# Lecture Notes: Designing a Nanobody Against a MepB Family Protein

The target is a MepB family protein from *Facklamia*.

Target sequence, numbered sequentially: MLVIKSKQMIMTYLKINDWLNEVENIEFENQNSEYEGCSFIYKDALYRARMAKITPKKKGAFVAIWQKGKNGKNEPFSVSDSNERLLIGVREENQTGIFDFPVHILENKGLYKSSRFKGKMGFRLYPSWVDELNETAKKSQKWQNDYFTQLSNE

Starting nanobody, also numbered sequentially: QVQLQESGGGLVQPGGSLTLSCAASGYDDDIKRMGWFRQAPGKENEGVAAIKWDGGTETYADSVKGRFTISRDNAKDTVYLRMNSLKPEDTAIYYCASLVRDEKEGGSMIYWGQGTQVTVSS

Predicted complex (target, then binder):
């Protein structure tokens, strides 16, 4: 059985989606190290990648989407490039998957900072394998699923 | 639901050739892409080759360009990997993978075969 490590999850996703070559010039973030954040340029788009964390007492996973702004204060991400994408890996036991969000979806959902929204410091993710969710979480899972690829099955 | 069956692996001399095949069955969603990954003992998996189901666009890892060819049989849900000029470093378990979109619920799923061993040894 193929074993996919956390870092390899993102690379496997990219490789099966048209690009089998390795991504070069990866820059790791100095903040939020527990989310293994990095960024890179691939086919003229900025990719920001992170691993979400499974939380013990809540269904789904959580990811931080903030950075140090000017004056050293923490602030939500904002759009720097219309082609930007946010990739978030999730691993729960033997199930793994990748959320691949275009930045405009993140703006429209109020997750990225924009003229319409303050943005958020983090948010919850509900991979397709998570069940027994309340109505609010089900709504989140439904829209998130359009951007989700499950990489492994048990 | 979706099942992938690889075949064609084996033992071959350096410089030799093998052709792998992967047949897909049991799907009721739309296949978007099929391809091959490989994993040698103690190493990370790596993508080898992929083909888009619509249009037939092929992609290859740099380590195999010019030596391997992926192709598709339009009459069957089957892809092939023709491997020429095999080297000892090509020794690995080769896994077929299929990217499938759930048109009803949204979302995508990668299905994996069980793998077929390719051994290149002198």
């Amino acid at each position: 059985m193929l074993v996919i490590k956390s870092k390899q999850m993102i690379m496997t996703y990219l490789k099966i989606n048209d690009w089998l070559n390795e991504v070069e010039n990866i820059e790791f973030e100095n903040q939020n190290s527990e989310y293994e954040g990095c960024s890179f340029i691939y086919k003229d788009a900025l990719y920001r990648a992170r691993m979400a964390k499974i939380t013990p007492k809540k269904k789904g996973a959580f990811v931080a989407i903030w950075q140090k702004g000017k004056n050293g204060k923490n602030e939500p991400f904002s759009v720097s490039d219309s082609n930007e994408r946010l990739l978030i890996g999730v691993r729960e036991e033997n199930q793994t998957g990748i959320f691949d969000f275009p930045v405009h979806i993140l703006e429209n959902k109020g997750l990225y900072k924009s003229s319409r929204f303050k943005g958020k410091m983090g948010f919850r993710l509900y991979p397709s394998w998570v069940d027994e969710l309340n109505e609010t979480a089900k709504k989140s899972q439904k829209w998130q699923n359009d951007y989700f690829t499950q990489l492994s099955n048990e | 639901q979706v099942q992938l069956q690889e075949s064609g692996g084996g033992l071959v001399q350096p410089g030799g050739s093998l052709t792998l095949s992967c047949a897909a069955s049991g799907y009721d969603d739309d296949i978007k892409r099929m391809g091959w990954f490989r994993q040698a003992p103690g190493k990370e998996n790596e993508g080898v080759a992929a083909i888009k189901w619509d249009g037939g666009t092929e992609t290859y890892a740099d380590s195999v360009k010019g030596r391997f060819t992926i192709s598709r049989d339009n009459a069957k849900d089957t892809v092939y990997l023709r491997m020429n000029s095999l080297k000892p470093e090509d020794t690995a378990i080769y896994y077929c993978a299929s990217l499938v979109r759930d048109e009803k619920e949204g979302g995508s799923m990668i299905y994996w075969g069980q793998g077929t061993q390719v051994t290149v040894s002198s």

The structures and effects below are all computed, and no experiment has confirmed them.

## 1. A50W, A97V and G107T

The first candidate carries three mutations to the starting design, which serves as the reference: A50W in CDR2, and A97V and G107T in CDR3. It underperforms in silico by a wide margin, so the reference stays. In the reference, Ala50 lightly touches target Leu20, Ala97 lightly touches target Ile16, and Gly107 shares a backbone-to-backbone hydrogen bond with target Asn145. The candidate has no reliable predicted placement, so its new contacts cannot be read. All three mutations add bulk, which may crowd the interface, but the test cannot say which matters most.

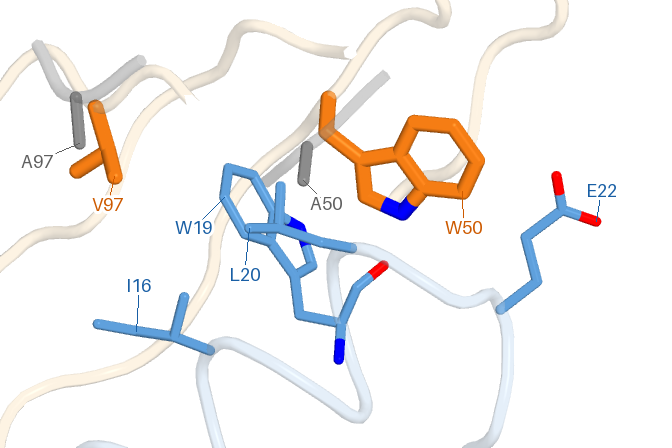
Close-up of A50W and A97V, with old side chains gray, new ones orange, and target residues Ile16, Trp19, Leu20 and Glu22 blue. Only one of the repeated predictions is pictured each time, with dashes for its possible hydrogen bonds; the description keeps to bonds found in a majority of the models.

## 2. I110Y

This candidate replaces Ile110, in CDR3, with tyrosine. The mutation is predicted to destabilize the complex severely, and the reference is kept. Ile110 packs against target Ile16, Thr149 and Leu151, while its backbone pairs with that of target Gln150. With tyrosine, the model no longer settles on a trustworthy arrangement. A likely reason is size: the larger aromatic ring may not fit where isoleucine sat.

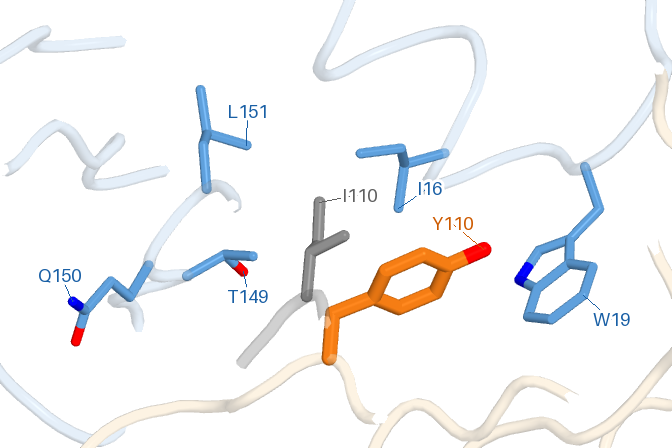
Close-up of I110Y with target residues Ile16, Trp19, Thr149, Gln150 and Leu151.

## 3. R33Q and G106S

Here R33Q in CDR1 is combined with G106S in CDR3. The modelled interface deteriorates greatly, and the reference is unchanged. Arg33 forms a salt bridge with target Asp18, hydrogen-bonds to the backbone of target Ile16, and packs on Ile16, Asn17 and Asp18. The backbone of Gly106 hydrogen-bonds to target Asn145. No dependable pose remains to show what replaces these contacts. Glutamine is uncharged and cannot keep the salt bridge, which may contribute, though G106S could also be responsible.

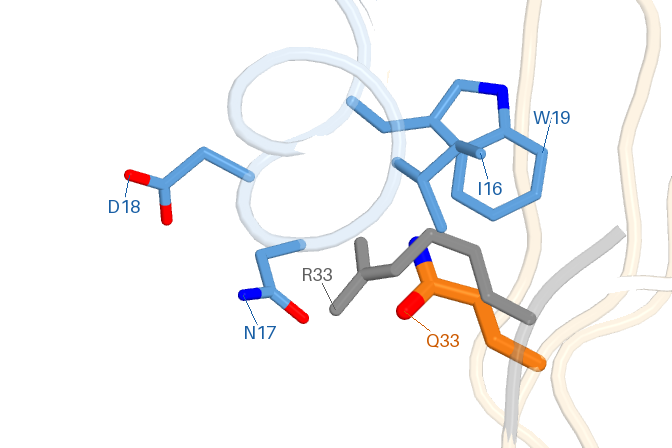
Close-up of R33Q with target residues Ile16, Asn17, Asp18 and Trp19.

## 4. L99N

The single mutation L99N changes a CDR3 residue. This candidate falls far below the reference in silico and is not carried forward. Leu99 packs on target Ile16, a contact between two hydrophobic side chains. Asparagine is polar and probably a poor partner for that isoleucine. The prediction offers no confident view of the mutated interface, so this remains an inference.

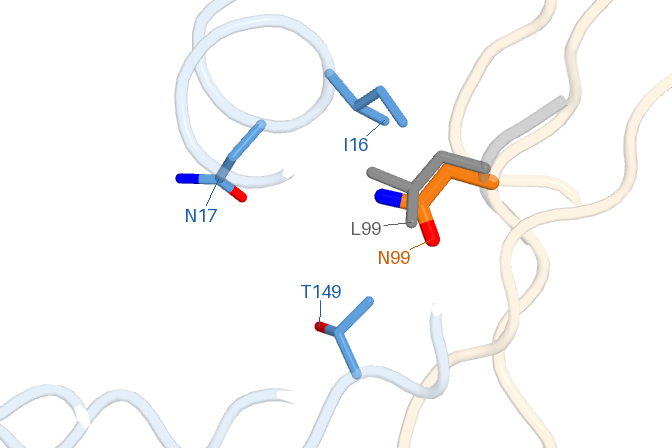
Close-up of L99N with target residues Ile16, Asn17 and Thr149.

## 5. I110V

Position 110 in CDR3 is revisited, now with valine. The candidate outperforms the reference in silico and becomes the new reference. Val110 still packs on target Ile16 and Leu151 and keeps the backbone pairing with target Gln150, while the packing on Thr149 disappears. Elsewhere, binder Phe37 gains packing on target Trp19. The slightly smaller hydrophobic side chain may simply fit better here.

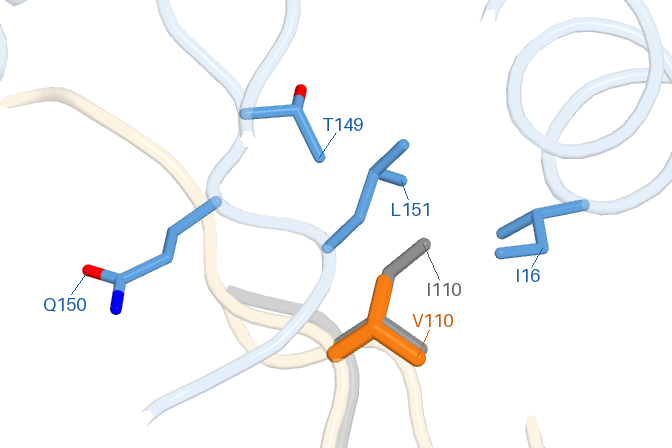
Close-up of I110V with target residues Ile16, Thr149, Gln150 and Leu151.

## 6. R33K, L99M and Y111W

This candidate joins R33K in CDR1 to L99M and Y111W in CDR3. Together they are predicted to destabilize the complex strongly, so the reference holds. Arg33 hydrogen-bonds to the backbone of target Ile16 and Asn17; Lys33 instead packs on target Trp19. Leu99 packs on Ile16, whereas Met99 makes only slight contact with Ile16 and Thr149. Trp111 does pack on target Asn153, which Tyr111 only grazes. Binder Gln39 and Asn45 also lose packing on target Leu2, and Tyr95 loses Met1. The losses plausibly outweigh the gain, but no single mutation can be blamed.

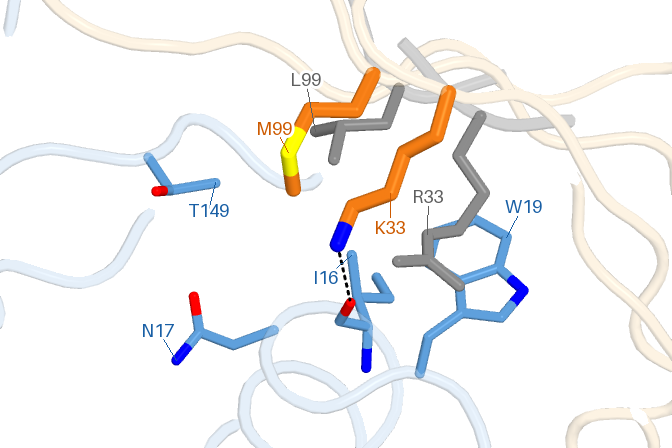
Close-up of R33K and L99M with target residues Ile16, Asn17, Trp19 and Thr149.

## 7. S108T and M109L

Two neighbouring CDR3 residues change: S108T and M109L. The modelled interface deteriorates, and the reference stays in place. Thr108 keeps everything Ser108 had: backbone pairing with target Phe148 and Gln150, and packing on Thr149. Leu109, however, only skims target Gln150, where Met109 packs. Leucine's shorter reach may explain that loss. The same framework contacts with target Leu2 and Met1 vanish as in the previous candidate.

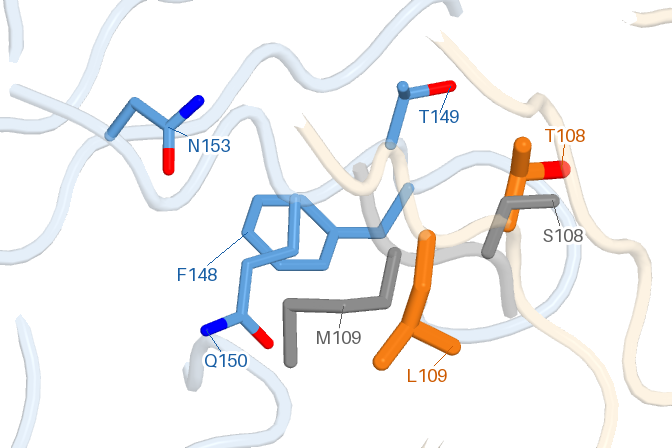
Close-up of S108T and M109L with target residues Phe148, Thr149, Gln150 and Asn153.

## 8. S108N and M109Q

The same CDR3 pair is now changed to S108N and M109Q. This candidate outperforms the reference in silico and replaces it. Asn108 retains the backbone pairing and the packing on target Thr149, and adds a hydrogen bond to Thr149. Gln109 packs on target Gln150 and Glu154 and hydrogen-bonds to the backbone of Ser152. Nearby, binder Tyr111 now packs on and hydrogen-bonds to Glu154. The two amide side chains plausibly suit this polar stretch of the target, though their effects are not separated.

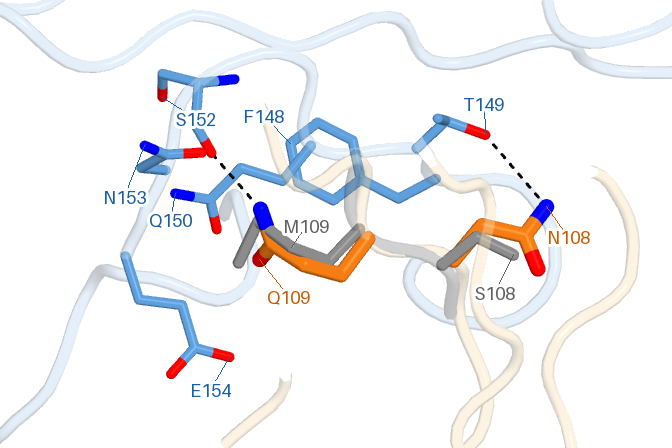
Close-up of S108N and M109Q with target residues Phe148, Thr149, Gln150, Ser152, Asn153 and Glu154.

## 9. K32L, E105K and G106R

K32L in CDR1 accompanies E105K and G106R in CDR3. The candidate is predicted to be essentially level with the reference, and it is not carried forward. Position 32 has no steady target contact before or after. Lys105 gives up a backbone hydrogen bond to target Asn145 but gains a salt bridge with Glu154 and packing on Ser128. Arg106 forms a salt bridge and a backbone pairing with target Asp146, yet sits near like-charged Lys142. Gly107 loses its pairing with Asn145, and Asn108 its hydrogen bond to Thr149. New charge attraction may be offsetting lost hydrogen bonds.

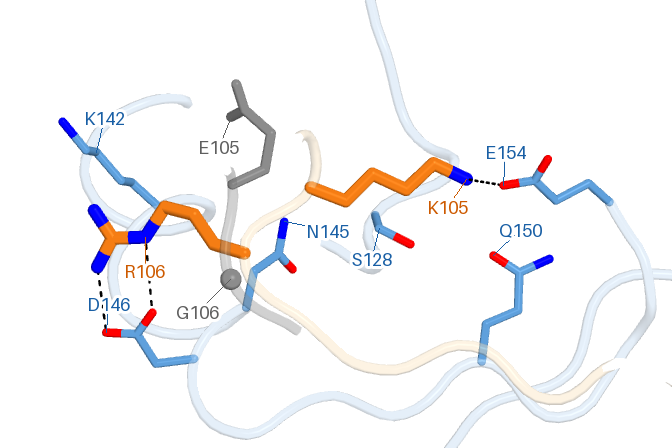
Close-up of G106R and E105K with target residues Ser128, Lys142, Asn145, Asp146, Gln150 and Glu154.

## 10. L99I and N108R

Both mutations, L99I and N108R, lie in CDR3. The pair underperforms in silico, leaving the reference as it was. Ile99 still packs on target Ile16 and adds Trp19. Arg108 preserves the backbone pairing with Phe148 and Gln150 and the contacts with Thr149, and adds a hydrogen bond to target Asn17. Binder Ala97 gains packing on Trp19 while Thr59 loses it. These contacts do not explain the decline.

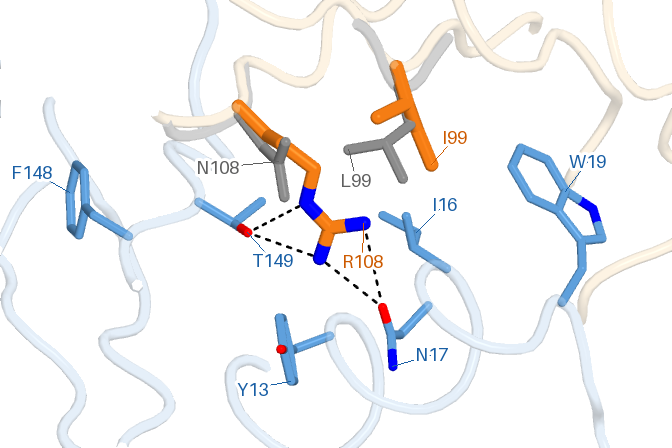
Close-up of N108R and L99I with target residues Tyr13, Ile16, Asn17, Trp19, Phe148 and Thr149.

## 11. R33M, E105R and G106A

R33M in CDR1 is tested with E105R and G106A in CDR3. The trio is predicted to destabilize the complex, and the reference remains. Met33 packs on target Trp19 but loses Arg33's hydrogen bonds to the backbone of Ile16 and Asn17, as expected for a side chain without a polar group suited to them. Arg105 keeps its backbone bond to Asn145 and adds a hydrogen bond to Gln150 and a salt bridge with Glu154. Ala106 loses its backbone bond to Asn145. Asn108 and Gln109 also lose contacts with Thr149 and Glu154, respectively.

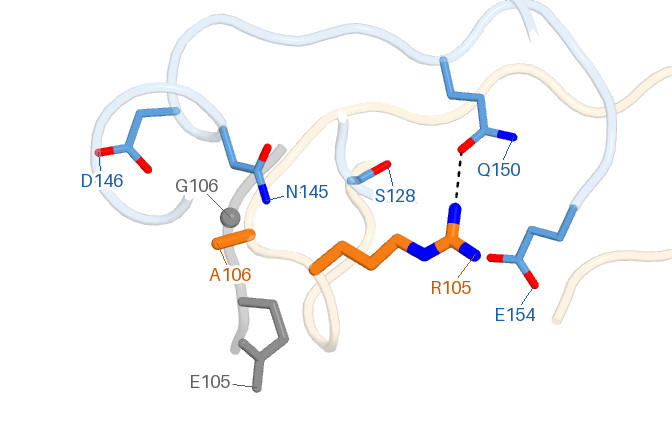
Close-up of E105R and G106A with target residues Ser128, Asn145, Asp146, Gln150 and Glu154.

## 12. R101H, G107T and Y111N

Three CDR3 mutations are combined: R101H, G107T and Y111N. The modelled interface deteriorates markedly, and the reference is retained. Arg101's salt bridge with target Asp146 vanishes, and His101 finds no steady partner. Thr107 packs on Asn145 and Phe148 but loses the backbone pairing with Asn145; binder residues 105 and 106 lose their backbone bonds to it too. Asn111 gives up Tyr111's contacts with Glu154. The combined loss of hydrogen bonds around Asn145 may be important, but the mutations cannot be ranked.

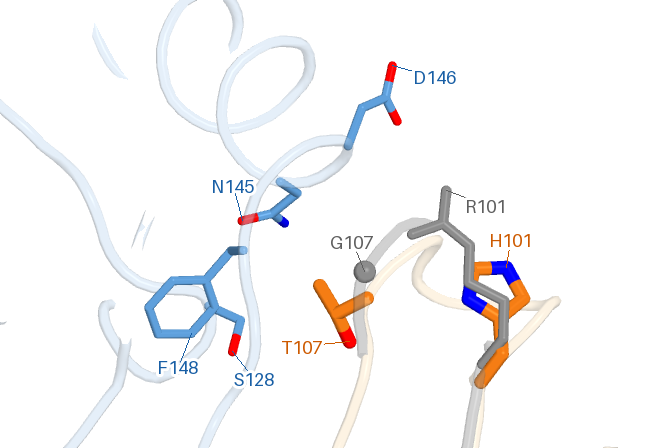
Close-up of G107T and R101H with target residues Ser128, Asn145, Asp146 and Phe148.

## 13. G106R

G106R, seen earlier in a trio, is now tested alone in CDR3. By itself it underperforms in silico, so the reference does not change. Arg106 gains a salt bridge with target Asp146, but the backbone hydrogen bonds of both residue 106 and Gly107 to Asn145 disappear. The charge attraction apparently does not repay those losses. In the earlier trio, the accompanying mutations may have compensated.

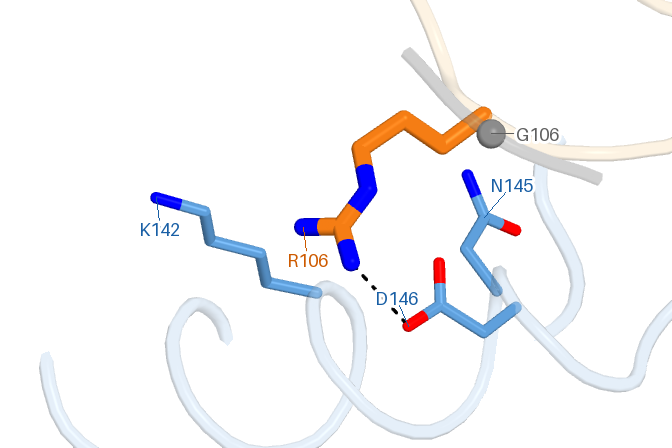
Close-up of G106R with target residues Lys142, Asn145 and Asp146.

## 14. G106N, G107D and Y111F

This CDR3 candidate combines G106N, G107D and Y111F. It is predicted to destabilize the complex severely, and the reference persists. Asn106 hydrogen-bonds to target Asp146, and Asp107 to Ser128 and Gln150, but the backbone bonds of both positions to Asn145 are lost. Phe111 lacks tyrosine's hydroxyl, which may explain the missing hydrogen bond to Glu154. Farther away, Arg33 loses its bond to the backbone of Ile16.

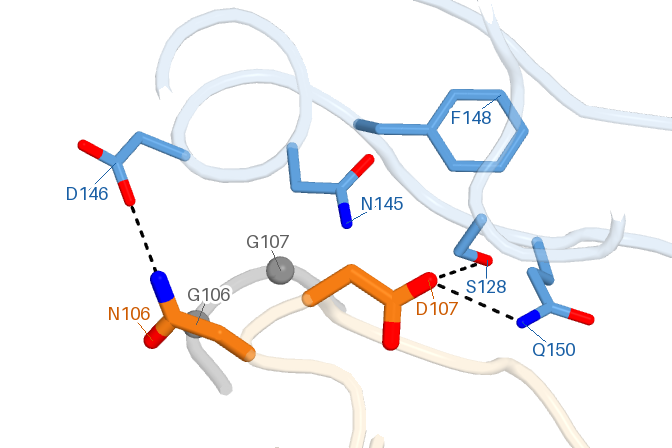
Close-up of G107D and G106N with target residues Ser128, Asn145, Asp146, Phe148 and Gln150.

## 15. T59N, R101I and Y111I

T59N in CDR2 joins R101I and Y111I in CDR3. The modelled interface deteriorates, and the reference is kept. Asn59 looks favourable locally: it still packs on target Trp19, adds Leu20, and hydrogen-bonds to Asn21. Ile101, being uncharged, cannot maintain the salt bridge with Asp146, a plausible cost. Ile111 also loses the contacts with Glu154. Any benefit from T59N is therefore untested on its own.

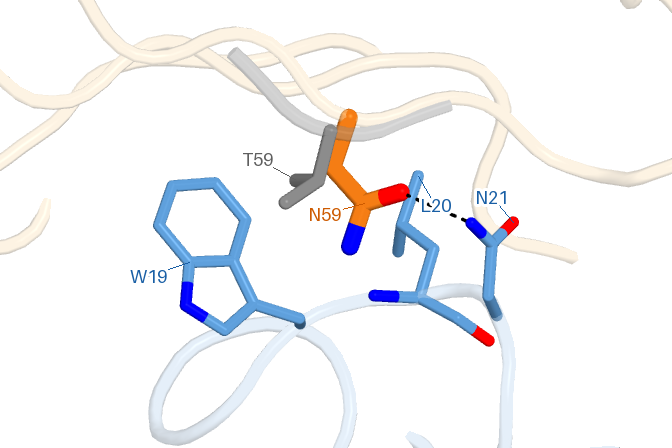
Close-up of T59N with target residues Trp19, Leu20 and Asn21.

## 16. R33K, G35M and E105R

R33K and G35M in CDR1 are paired with E105R in CDR3. The candidate is predicted to stabilize the complex relative to the reference, and takes its place. Lys33 keeps the hydrogen bond to the backbone of target Ile16 but not Asn17. Met35 packs on Ile16, where Gly35 had no steady contact; this added hydrophobic contact may help. Arg105 loses its backbone bond to Asn145 and touches its surroundings only lightly. Binder Asn45 gains a backbone bond to target Lys15, while Phe37 loses packing on Thr12 and Trp19. The mutations' separate contributions remain unknown.

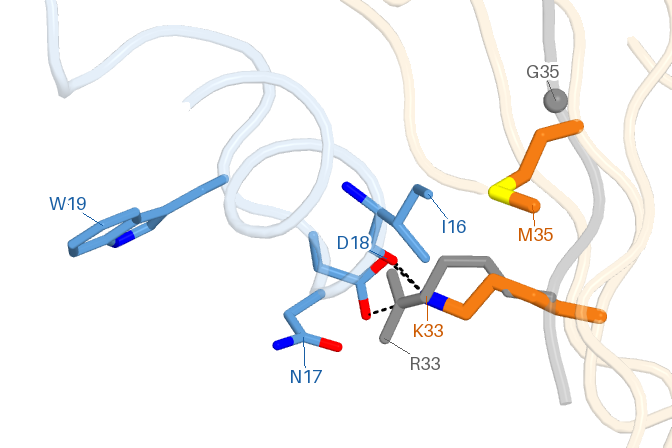
Close-up of R33K and G35M with target residues Ile16, Asn17, Asp18 and Trp19.

## 17. K33N, G106D and G107R

K33N in CDR1 is combined with G106D and G107R in CDR3. This candidate underperforms in silico and does not displace the reference. Asn33 preserves the hydrogen bond to the backbone of target Ile16. Asp106 gains a backbone bond to Asn145 but lies near like-charged Asp146, a possible source of repulsion. Arg107 hydrogen-bonds to Ser128 and Gln150, yet loses the backbone pairing with Asn145.

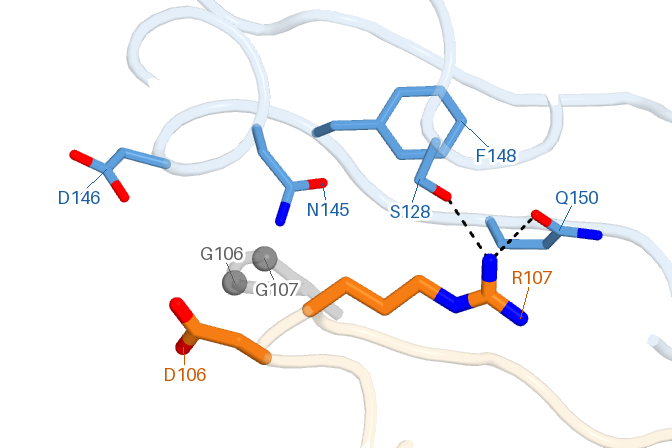
Close-up of G107R and G106D with target residues Ser128, Asn145, Asp146, Phe148 and Gln150.

## The final design

The overall best is the candidate with R33K, G35M and E105R, built on I110V, S108N and M109Q. It is predicted to be far better than the starting design, with a confidently modelled interface.

Final nanobody sequence: QVQLQESGGGLVQPGGSLTLSCAASGYDDDIKKMMWFRQAPGKENEGVAAIKWDGGTETYADSVKGRFTISRDNAKDTVYLRMNSLKPEDTAIYYCASLVRDEKRGGNQVYWGQGTQVTVSS

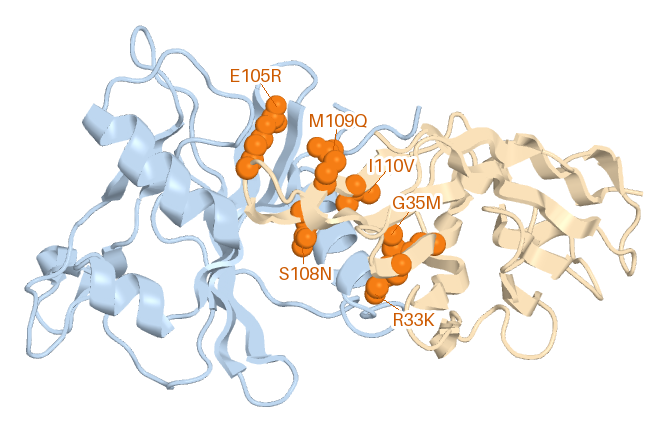
The whole final complex, with the target pale blue, the binder pale orange, and side chains that differ from the start shown as orange spheres.

## What this target wants from a binder

The predictions favor a hydrophobic centre around target Ile16. At position 99, leucine is the best choice tried: asparagine alone is strongly unfavourable, while methionine and isoleucine appear only in losing combinations. Position 110 favors compact valine over isoleucine, and tyrosine is to be avoided. Methionine at 35 is promising, though never isolated.

Along target residues 148 to 152, the favored pair is Asn108 and Gln109, joining backbone pairing to polar side-chain contacts. Position 33 appears to suit a positively charged side chain that reaches the backbone of Ile16, but lysine occurs in both a winning and a losing combination.

Near target Asn145, glycine is the safest choice at 106 and 107. Arginine at 106 is unfavourable alone, and every replacement at 107 accompanies a decline, always alongside other mutations. Keep Arg101 and Tyr111 provisionally: their replacements also fare poorly, only in combinations, and neither is among the final design's main contacts. The broader caution is that a new salt bridge or hydrogen bond does not guarantee a better predicted interface if backbone pairing is lost.